Client: The target is a PilZ domain-containing protein from Hyphomonas: MTTMNRRGRRTQLAETGLIRIGLFRKLQCEIRDVSPGGARIVIPEGAELPEEFRMRLPHFKTPRHCIRRWQCGSETGVEFKQD

The starting antibody Fv, with heavy (HC) and light (LC) chains each numbered sequentially, is: VH: EVQLQESGPSLVKPSQTLSLTCSVTGDSVTNNPWSWIRKFPGNKLEYMGYISSKGKTGYHPSLKSRISITRDTSKNQYYLQLNSVTTEDTATYYCARINEPYWGQGTSVTVSS VL: DIVLTQSPATLSVTPGDSVSLSCRASQSISSSLHWYQQKSHESPRLLIKYGSTLESGIPSRFSGSGSGTDFTLSINSVETEDFGMYFCQQIKGTPFTFGGGTKLEIK

Modelled complex:
């Protein structure tokens, strides 16, 4: 008997990020992975991201400054800009 | 290490369907978006389309009526189908990962009677 | 679609020459551009990612510059193994179009 419950739980949970675009628009995204240098995220279908934007991630106190590196449909790779 | 390998027939008759397989090792077809690209005689590259980590597809507009990209997650493979081929579809076909690019070795396909 | 125009189409040089290859995008792609080398019967080899980042294992005589619409691949002191085709690819958004290529050949 394998411990299948741990794998099933991990695949069901995705962390949510919050992107700010301009003064009035916020966009929720799914965070696929995160590293110190960047993240891969899924945005709502049909959405367009600016070249630079701020994104609030779980586990970070302040929003991260992101540079849009690539976008493939709703999947987007971003780099985190350093100070 | 991520490796991609194309496989399928090297010769297809006009009006038939070209079917190719990309076998992926070192990564999962559900972890990244994956693409098909072809190189025509004369050294011109054409981006054909992709399948996303969530299984959504996007196709080059010139191919949209004839192309299908699918996957089998249990085999860790994704596939190209190109319907109603003509001699203009003769090319070397590549599978490639989009994020942090890795390319297969390519497979040469000739469309001829 | 974003069109990438590469120039020149062919560049004939002697080993030891330093050269620059141009890629121009029809609209801004920021720095979302890759440069590839492709020799006969091989798959494309990534040289430069995101406009200017040298891929691991690529000789330092290769460099990339530019952003927005104008990009340059530079080869300082061309070596005999550098002859072949060079392509740019935009990865800002799908379709991830390629330039028409520059053939680097021996004079």
């Amino acid at each position: 008997m394998t411990t299948m419950n741990r794998r099933g739980r991990r695949t069901q949970l995705a962390e949510t990020g919050l992107i700010r675009i301009g003064l009035f628009r916020k966009l929720q995204c799914e965070i696929r992975d995160v590293s110190p240098g960047g993240a891969r995220i899924v945005i709502p279908e049909g959405a367009e991201l600016p070249e630079e934007f701020r994104m609030r991630l779980p586990h970070f106190k302040t929003p991260r400054h992101c540079i849009r590196r690539w976008q493939c449909g709703s999947e987007t790779g971003v780099e985190f800009k350093q100070d | 290490e991520v490796q991609l390998q194309e496989s399928g027939p090297s010769l297809v008759k006009p009006s038939q369907t070209l079917s190719l397989t990309c076998s992926v090792t070192g990564d999962s077809v559900t972890n990244n978006p994956w693409s098909w690209i072809r190189k025509f005689p004369g050294n011109k590259l054409e981006y054909m389309g992709y399948i996303s980590s969530k299984g959504k597809t996007g196709y080059h507009p010139s191919l949209k009526s004839r192309i299908s990209i699918t996957r089998d997650t249990s085999k860790n493979q994704y596939y190209l189908q190109l319907n109603s081929v003509t001699t203009e579809d003769t090319a070397t076909y590549y599978c490639a990962r989009i994020n942090e690019p890795y390319w297969g070795q390519g497979t040469s396909v000739t469309v001829s009677s | 679609d974003i069109v990438l125009t590469q120039s020149p189409a062919t560049l004939s040089v002697t080993p030891g020459d330093s050269v620059s290859l141009s890629c121009r995008a029809s609209q801004s792609i920021s720095s979302s551009l890759h440069w590839y080398q492709q020799k006969s019967h091989e798959s494309p080899r990534l040289l430069i990612k995101y406009g200017s980042t040298l891929e691991s294992g690529i000789p330092s005589r290769f460099s990339g510059s530019g952003s927005g619409t104008d990009f340059t691949l530079s080869i300082n002191s061309v070596e005999t193994e550098d002859f072949g085709m060079y392509f740019c690819q935009q990865i800002k958004g799908t379709p991830f179009t390629f330039g028409g290529g520059t053939k680097l050949e021996i004079k």

Consultant: All structures and binding effects here come from computer modelling, and none is measured.

Client: The first step is HC p.Glu100Pro, in CDR-H3. What happens?

Consultant: It is predicted to strengthen binding. Neither glutamate nor proline keeps a steady hold on the target, so contacts don't explain the gain. Proline may help by restricting the loop's shape. This variant becomes the parent sequence.

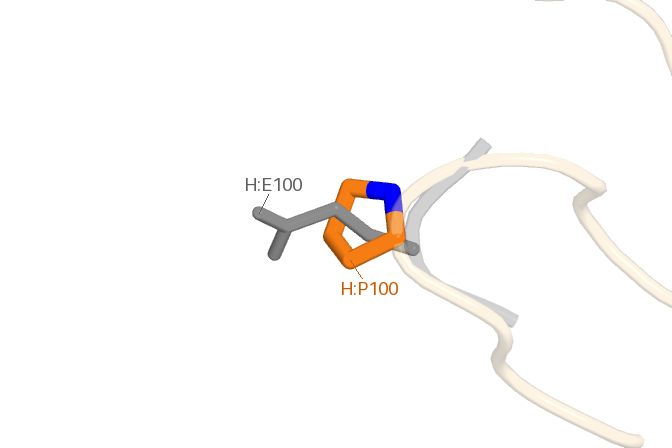
HC p.Glu100Pro, with no target residue near enough to draw; close-ups show the old side chain gray, the new one orange and target residues blue. Only one of the repeated predictions is pictured each time, with dashes for its possible hydrogen bonds; the text counts only contacts that most of the models share.

Client: What about HC p.Asp27Gln in CDR-H1 with LC p.Tyr50Met in CDR-L2?

Consultant: Predicted affinity falls. HC position 27 has no lasting contact either way. LC Tyr50 lies against target Arg69 and Trp70, whereas methionine reaches only Arg69, and LC Ile91 loses its backbone hydrogen bond to target Gln71. The missing ring may matter, but the swaps can't be separated. The parent sequence stays.

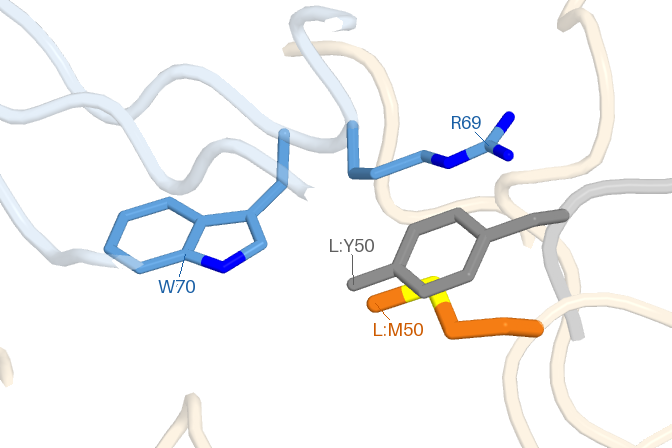
LC p.Tyr50Met beside target Arg69 and Trp70.

Client: And the heavy chain's tyrosine in CDR-H2, with HC p.Tyr50Phe?

Consultant: Predicted binding is essentially unchanged. Both rings rest on target Cys72, suggesting that the hydroxyl adds little here. The parent sequence keeps tyrosine.

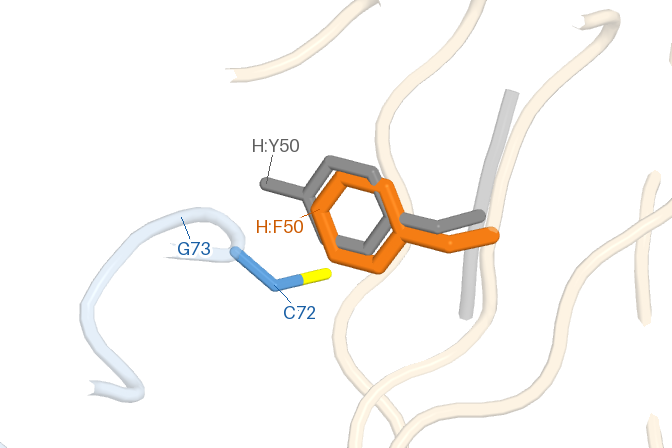
HC p.Tyr50Phe near target Cys72 and Gly73.

Client: How does HC p.Ile98Pro in CDR-H3 fare alongside LC p.Tyr50Arg?

Consultant: The pair is disfavored by the calculation and is dropped. HC Ile98 touches target Cys72, and LC Tyr50 covers target Arg69 and Trp70, but neither replacement makes steady contact. Packing against target Val42 and Glu51 also goes, as does the backbone bond to Gln71. Arginine may be unwelcome beside the target's positive Arg69, though either swap could be responsible.

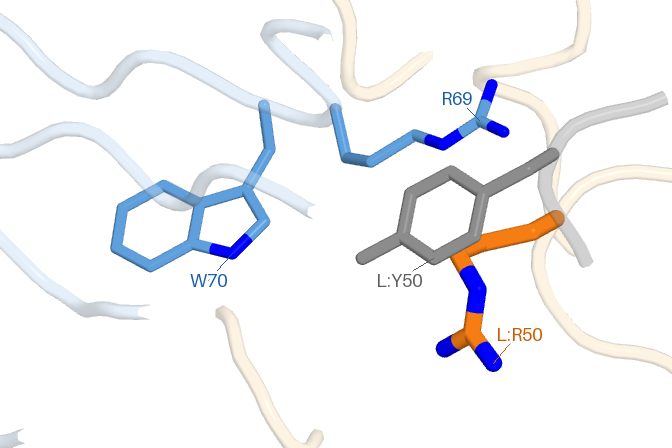
LC p.Tyr50Arg with target Arg69 and Trp70.

Client: What does LC p.Lys92Asn do in CDR-L3?

Consultant: Predicted affinity holds about level. Lysine packs against target Arg68, at the price of bringing like charges together. Asparagine replaces that with a side-chain hydrogen bond and keeps the backbone bond to Arg68, while HC Ser53 gains a bond to target Arg40. The gains and losses may cancel, and lysine stays.

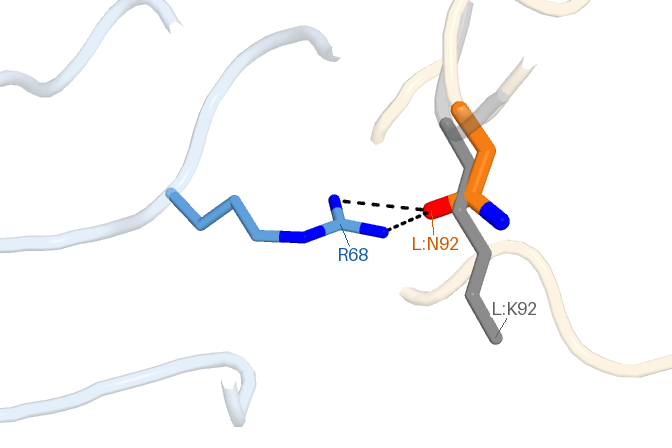
LC p.Lys92Asn next to target Arg68.

Client: What about HC p.Ile98Val?

Consultant: This variant is expected to be a stronger binder. Isoleucine contacts target Cys72, while the shorter valine settles against target Trp70, and HC Ser53 picks up a hydrogen bond to target Arg40. A compact, branched hydrophobic group may fit better beside the tryptophan ring. Valine joins the parent sequence.

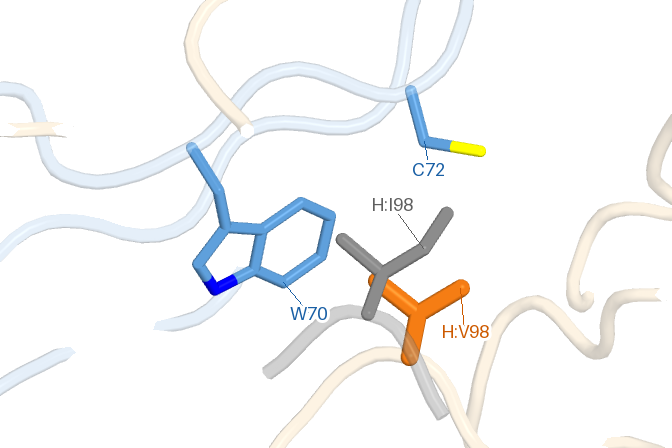
HC p.Ile98Val with target Trp70 and Cys72.

Client: The next step combines HC p.Ser53Met in CDR-H2 with LC p.Ile91Phe in CDR-L3.

Consultant: It is predicted to bind far more weakly. The hydroxyl of HC Ser53 bonds to target Arg40 and Glu75. Methionine keeps the backbone bond to Glu75, but its side chain can only lean on those residues and Trp70. LC Phe91 meets target Arg69, giving up isoleucine's packing on Trp70 and backbone bond to Gln71. HC Val98 also leaves Trp70, and LC Ser32 releases the Arg69 backbone. Despite new bonds to target Gly73 and Glu75, the added bulk seems to unsettle the interface. Neither swap is kept.

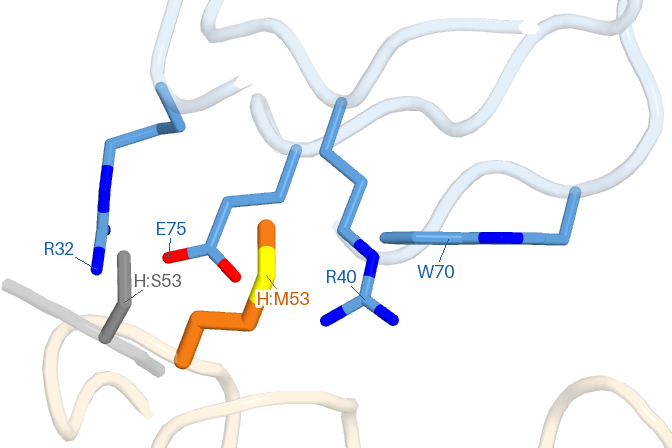
HC p.Ser53Met among target Arg32, Arg40, Trp70 and Glu75.

Client: And LC p.Tyr50Trp by itself?

Consultant: Predicted affinity drops, so tyrosine remains. In this parent sequence tyrosine rests on target Arg69, and tryptophan reaches Trp70 too. HC Tyr50 gains a bond to the target's Gly73 backbone, but the bonds from HC Ser53 to target Arg40 and LC Ile91 to target Gln71 disappear. The larger ring may win local contact by displacing its neighbours.

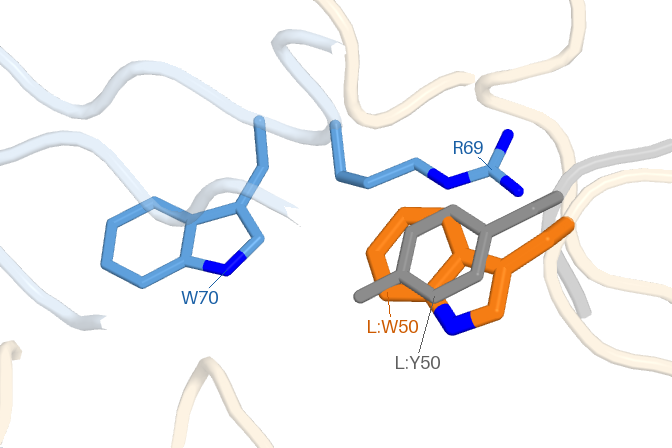
LC p.Tyr50Trp beside target Arg69 and Trp70.

Client: What comes of LC p.Ser30Gly in CDR-L1 with LC p.Ile91Val?

Consultant: Together they are favored by the calculation. LC Ser30 hydrogen-bonds to target Glu51, whereas glycine only grazes Glu51 and Arg68. LC Val91 preserves isoleucine's packing on target Trp70 and backbone bond to Gln71. LC Ser32 gains a bond to target Arg68, LC Lys92 no longer has its charge close to that arginine, and HC Tyr50 extends onto target Gly73. Smaller residues may let the loops seat better, though neither swap can take the credit alone. Both enter the parent sequence.

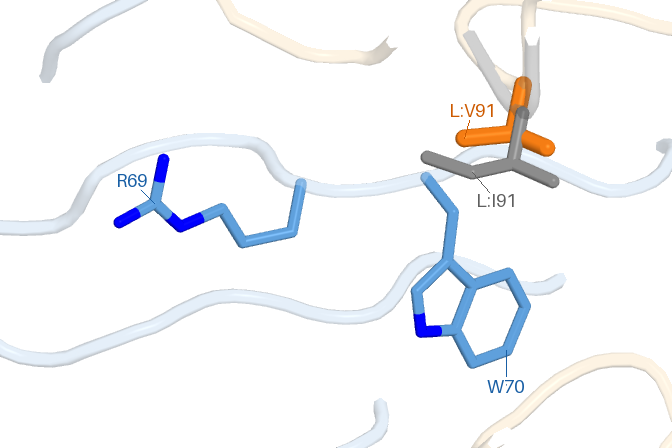
LC p.Ile91Val near target Arg69 and Trp70.

Client: How about HC p.Asn99Pro in CDR-H3 plus LC p.Ser32Asn in CDR-L1?

Consultant: That is expected to be a much weaker binder, and is set aside. HC position 99 lies against target Trp70 either way. LC Ser32 bonds to target Arg68 and the Arg69 backbone, but asparagine merely brushes Glu51 and Arg68, and LC Ser31 loses its bond to Arg69. New heavy-chain bonds to target Arg40, Gly73 and Glu75 don't compensate. The lost serine bonds are a plausible cause, although proline may contribute.

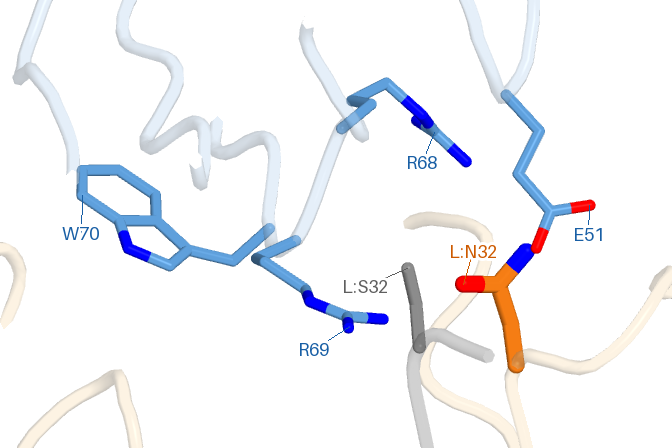
LC p.Ser32Asn amid target Glu51, Arg68, Arg69 and Trp70.

Client: And LC p.Ser32Arg with LC p.Tyr50His?

Consultant: The combination is predicted to weaken binding. Arginine forms a salt bridge with target Glu51 and lies along Arg68, Arg69 and Trp70, but it forfeits serine's hydrogen bonds and puts positive charge beside Arg68. Histidine keeps tyrosine's contact with target Arg69 while losing Trp70, and LC Lys92 comes off target Arg68. The salt bridge apparently can't cover these costs, so the parent sequence stands.

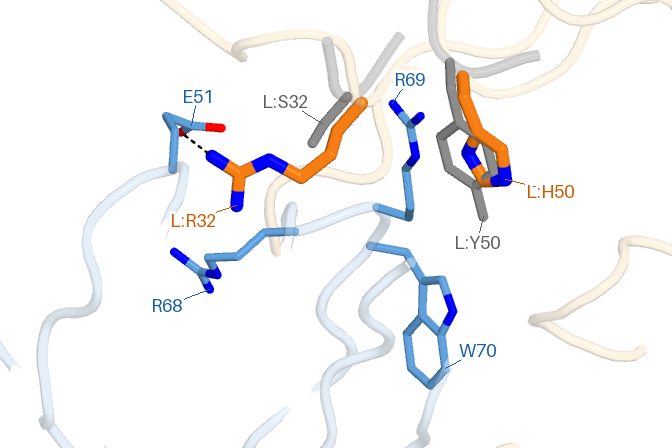
LC p.Ser32Arg and LC p.Tyr50His with target Glu51, Arg68, Arg69 and Trp70.

Client: What about HC p.Ser53Asp together with LC p.Phe96Tyr in CDR-L3?

Consultant: Predicted affinity falls, and neither is retained. Aspartate makes salt bridges with target Arg32 and Arg40, yet sits near the negative Glu75, which serine bonds to. HC Lys54 also loses its salt bridge with target Glu30. LC Tyr96 stays against target Gln71 and bonds to its backbone, but lacks phenylalanine's contact with Cys72. A neutral hydroxyl may suit the mixed charges around HC position 53 better, though this pair can't establish that.

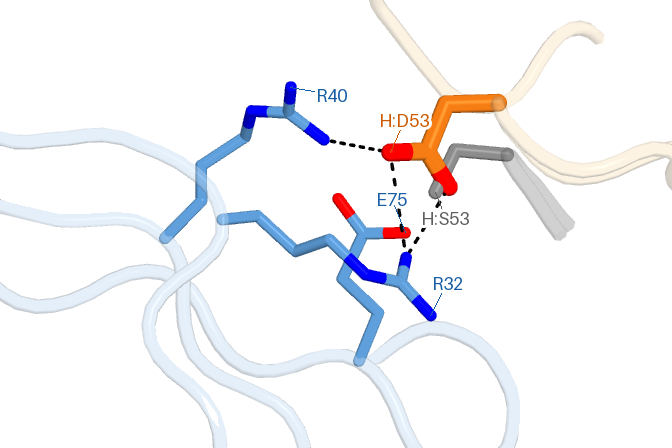
HC p.Ser53Asp among target Arg32, Arg40 and Glu75.

Client: What does HC p.Tyr50Arg give?

Consultant: A variant predicted to bind more weakly. Tyrosine spans target Cys72 and Gly73, while arginine touches only Cys72. A flexible, charged chain is probably a poor substitute for a flat ring on this uncharged patch. Tyrosine stays.

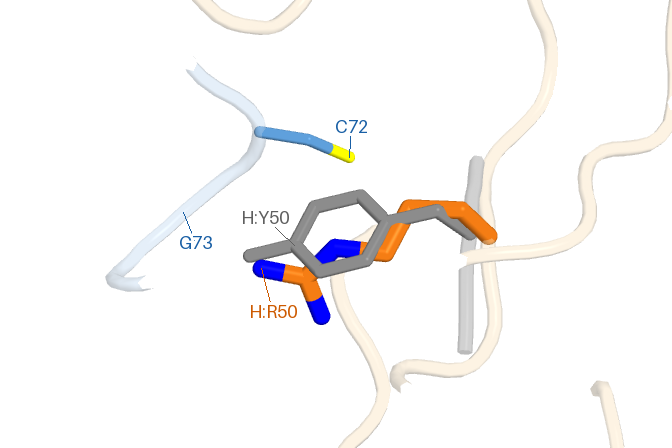
HC p.Tyr50Arg near target Cys72 and Gly73.

Client: And HC p.Val98Met?

Consultant: The calculation disfavors it, so valine is kept. Valine sits against target Trp70, but methionine finds no stable contact. HC Tyr50 also slips off target Gly73, although HC Ser53 gains a bond to target Arg32. Hydrophobicity alone seems insufficient here without a compact shape.

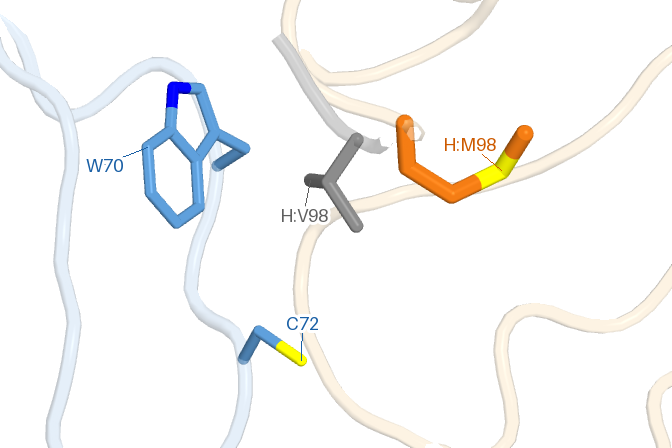
HC p.Val98Met with target Trp70 and Cys72.

Client: How do HC p.Tyr50Ala and HC p.Ser52Arg, both in CDR-H2, fare together?

Consultant: They are expected to make a weaker binder. Alanine scarcely reaches target Cys72. Where serine only skims target Glu75, arginine takes over the tyrosine's packing on Cys72 and Gly73 and adds a salt bridge with target Glu45. Covering the same residues from another position apparently doesn't replace the ring. The parent sequence is unchanged.

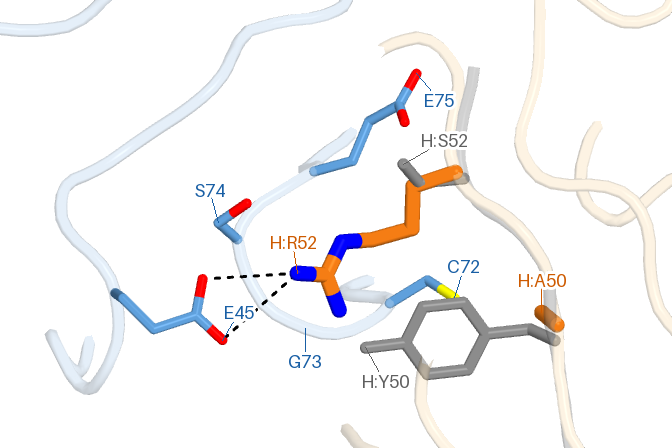
HC p.Tyr50Ala and HC p.Ser52Arg with target Glu45, Cys72, Gly73, Ser74 and Glu75.

Client: What about LC p.Ile29Phe in CDR-L1?

Consultant: It makes no real difference to predicted binding. Isoleucine is hardly in contact with target Arg68, and phenylalanine bonds to it through the backbone. LC Ser31 exchanges target Arg69 for Glu51, and LC Ser32 adds a bond to the Arg68 backbone. This looks like a reshuffling without net benefit, and isoleucine remains.

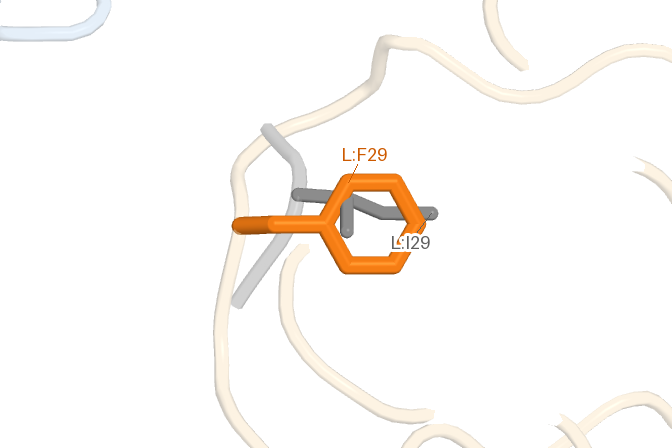
LC p.Ile29Phe, with no target residue close enough to show.

Client: And LC p.Ser32Pro with LC p.Val91Ile?

Consultant: Predicted affinity falls sharply, and both are discarded. Proline touches target Arg69 but has neither a hydroxyl nor a backbone NH, and serine's bonds to Arg68 and Arg69 vanish. Isoleucine still meets target Trp70, without valine's backbone bond to Gln71. HC Tyr50 loses target Gly73, and LC Tyr50 loses Trp70. Since earlier parent sequences accommodate isoleucine, proline is the likelier cause, though it isn't isolated.

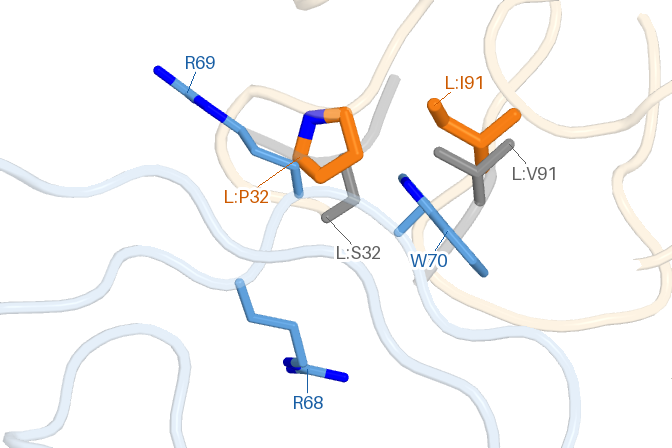
LC p.Ser32Pro and LC p.Val91Ile with target Arg68, Arg69 and Trp70.

Client: What happens with HC p.Tyr50Val?

Consultant: It is predicted to weaken binding greatly, and is not adopted. Valine keeps target Cys72 but misses Gly73, and LC Lys92 again brings its charge near target Arg68. Arginine also misses Gly73 at a smaller cost, so contacts don't fully explain the size of the drop. With phenylalanine tolerated, the aromatic ring seems to be what counts.

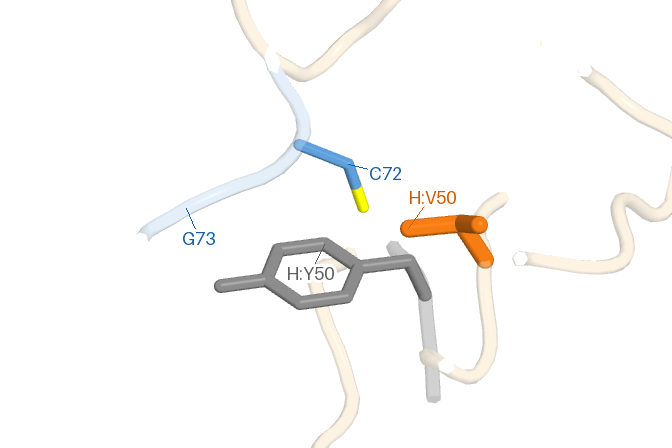
HC p.Tyr50Val near target Cys72 and Gly73.

Client: Which design comes out best overall?

Consultant: The one carrying HC p.Ile98Val, HC p.Glu100Pro, LC p.Ser30Gly and LC p.Ile91Val. It is predicted to bind far more tightly than the starting antibody, with a confidently modelled interface.

Its sequence is: VH: EVQLQESGPSLVKPSQTLSLTCSVTGDSVTNNPWSWIRKFPGNKLEYMGYISSKGKTGYHPSLKSRISITRDTSKNQYYLQLNSVTTEDTATYYCARVNPPYWGQGTSVTVSS VL: DIVLTQSPATLSVTPGDSVSLSCRASQSIGSSLHWYQQKSHESPRLLIKYGSTLESGIPSRFSGSGSGTDFTLSINSVETEDFGMYFCQQVKGTPFTFGGGTKLEIK

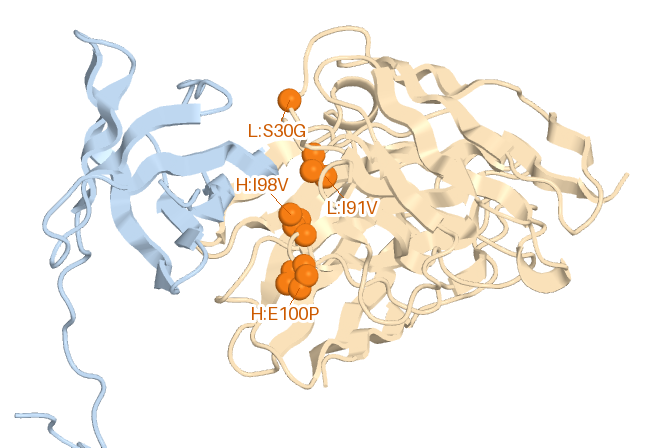
The final complex, with the target pale blue, the binder pale orange and side chains that differ from the start as orange spheres.

Client: So what does this target want from a binder?

Consultant: The predictions favor a close fit along the target's stretch from Arg68 to Gly73. Around Trp70 they favor compact valines at HC 98 and LC 91, the latter also bonding backbone to backbone with Gln71. Target Cys72 and Gly73 suit an aromatic ring at HC 50, with HC Pro33 and LC Phe96 also contacting Cys72. Over target Arg69 and Trp70, tyrosine is the preferred residue tried at LC 50. Proline is favored at HC 100, without direct contact.

At the charged edges, the predictions favor small hydrogen-bonding residues: LC Ser32 for target Arg68 and Arg69, and HC Ser53 for target Arg40 and Glu75, though the evidence for both comes from paired swaps. HC Lys54 supplies a salt bridge to target Glu30.

They disfavor losing the ring at HC 50, enlarging the residues around target Trp70, and trading those serines for bulk or charge. Extra salt bridges bring no predicted gain in the variants that give up existing hydrogen bonds or packing to make them.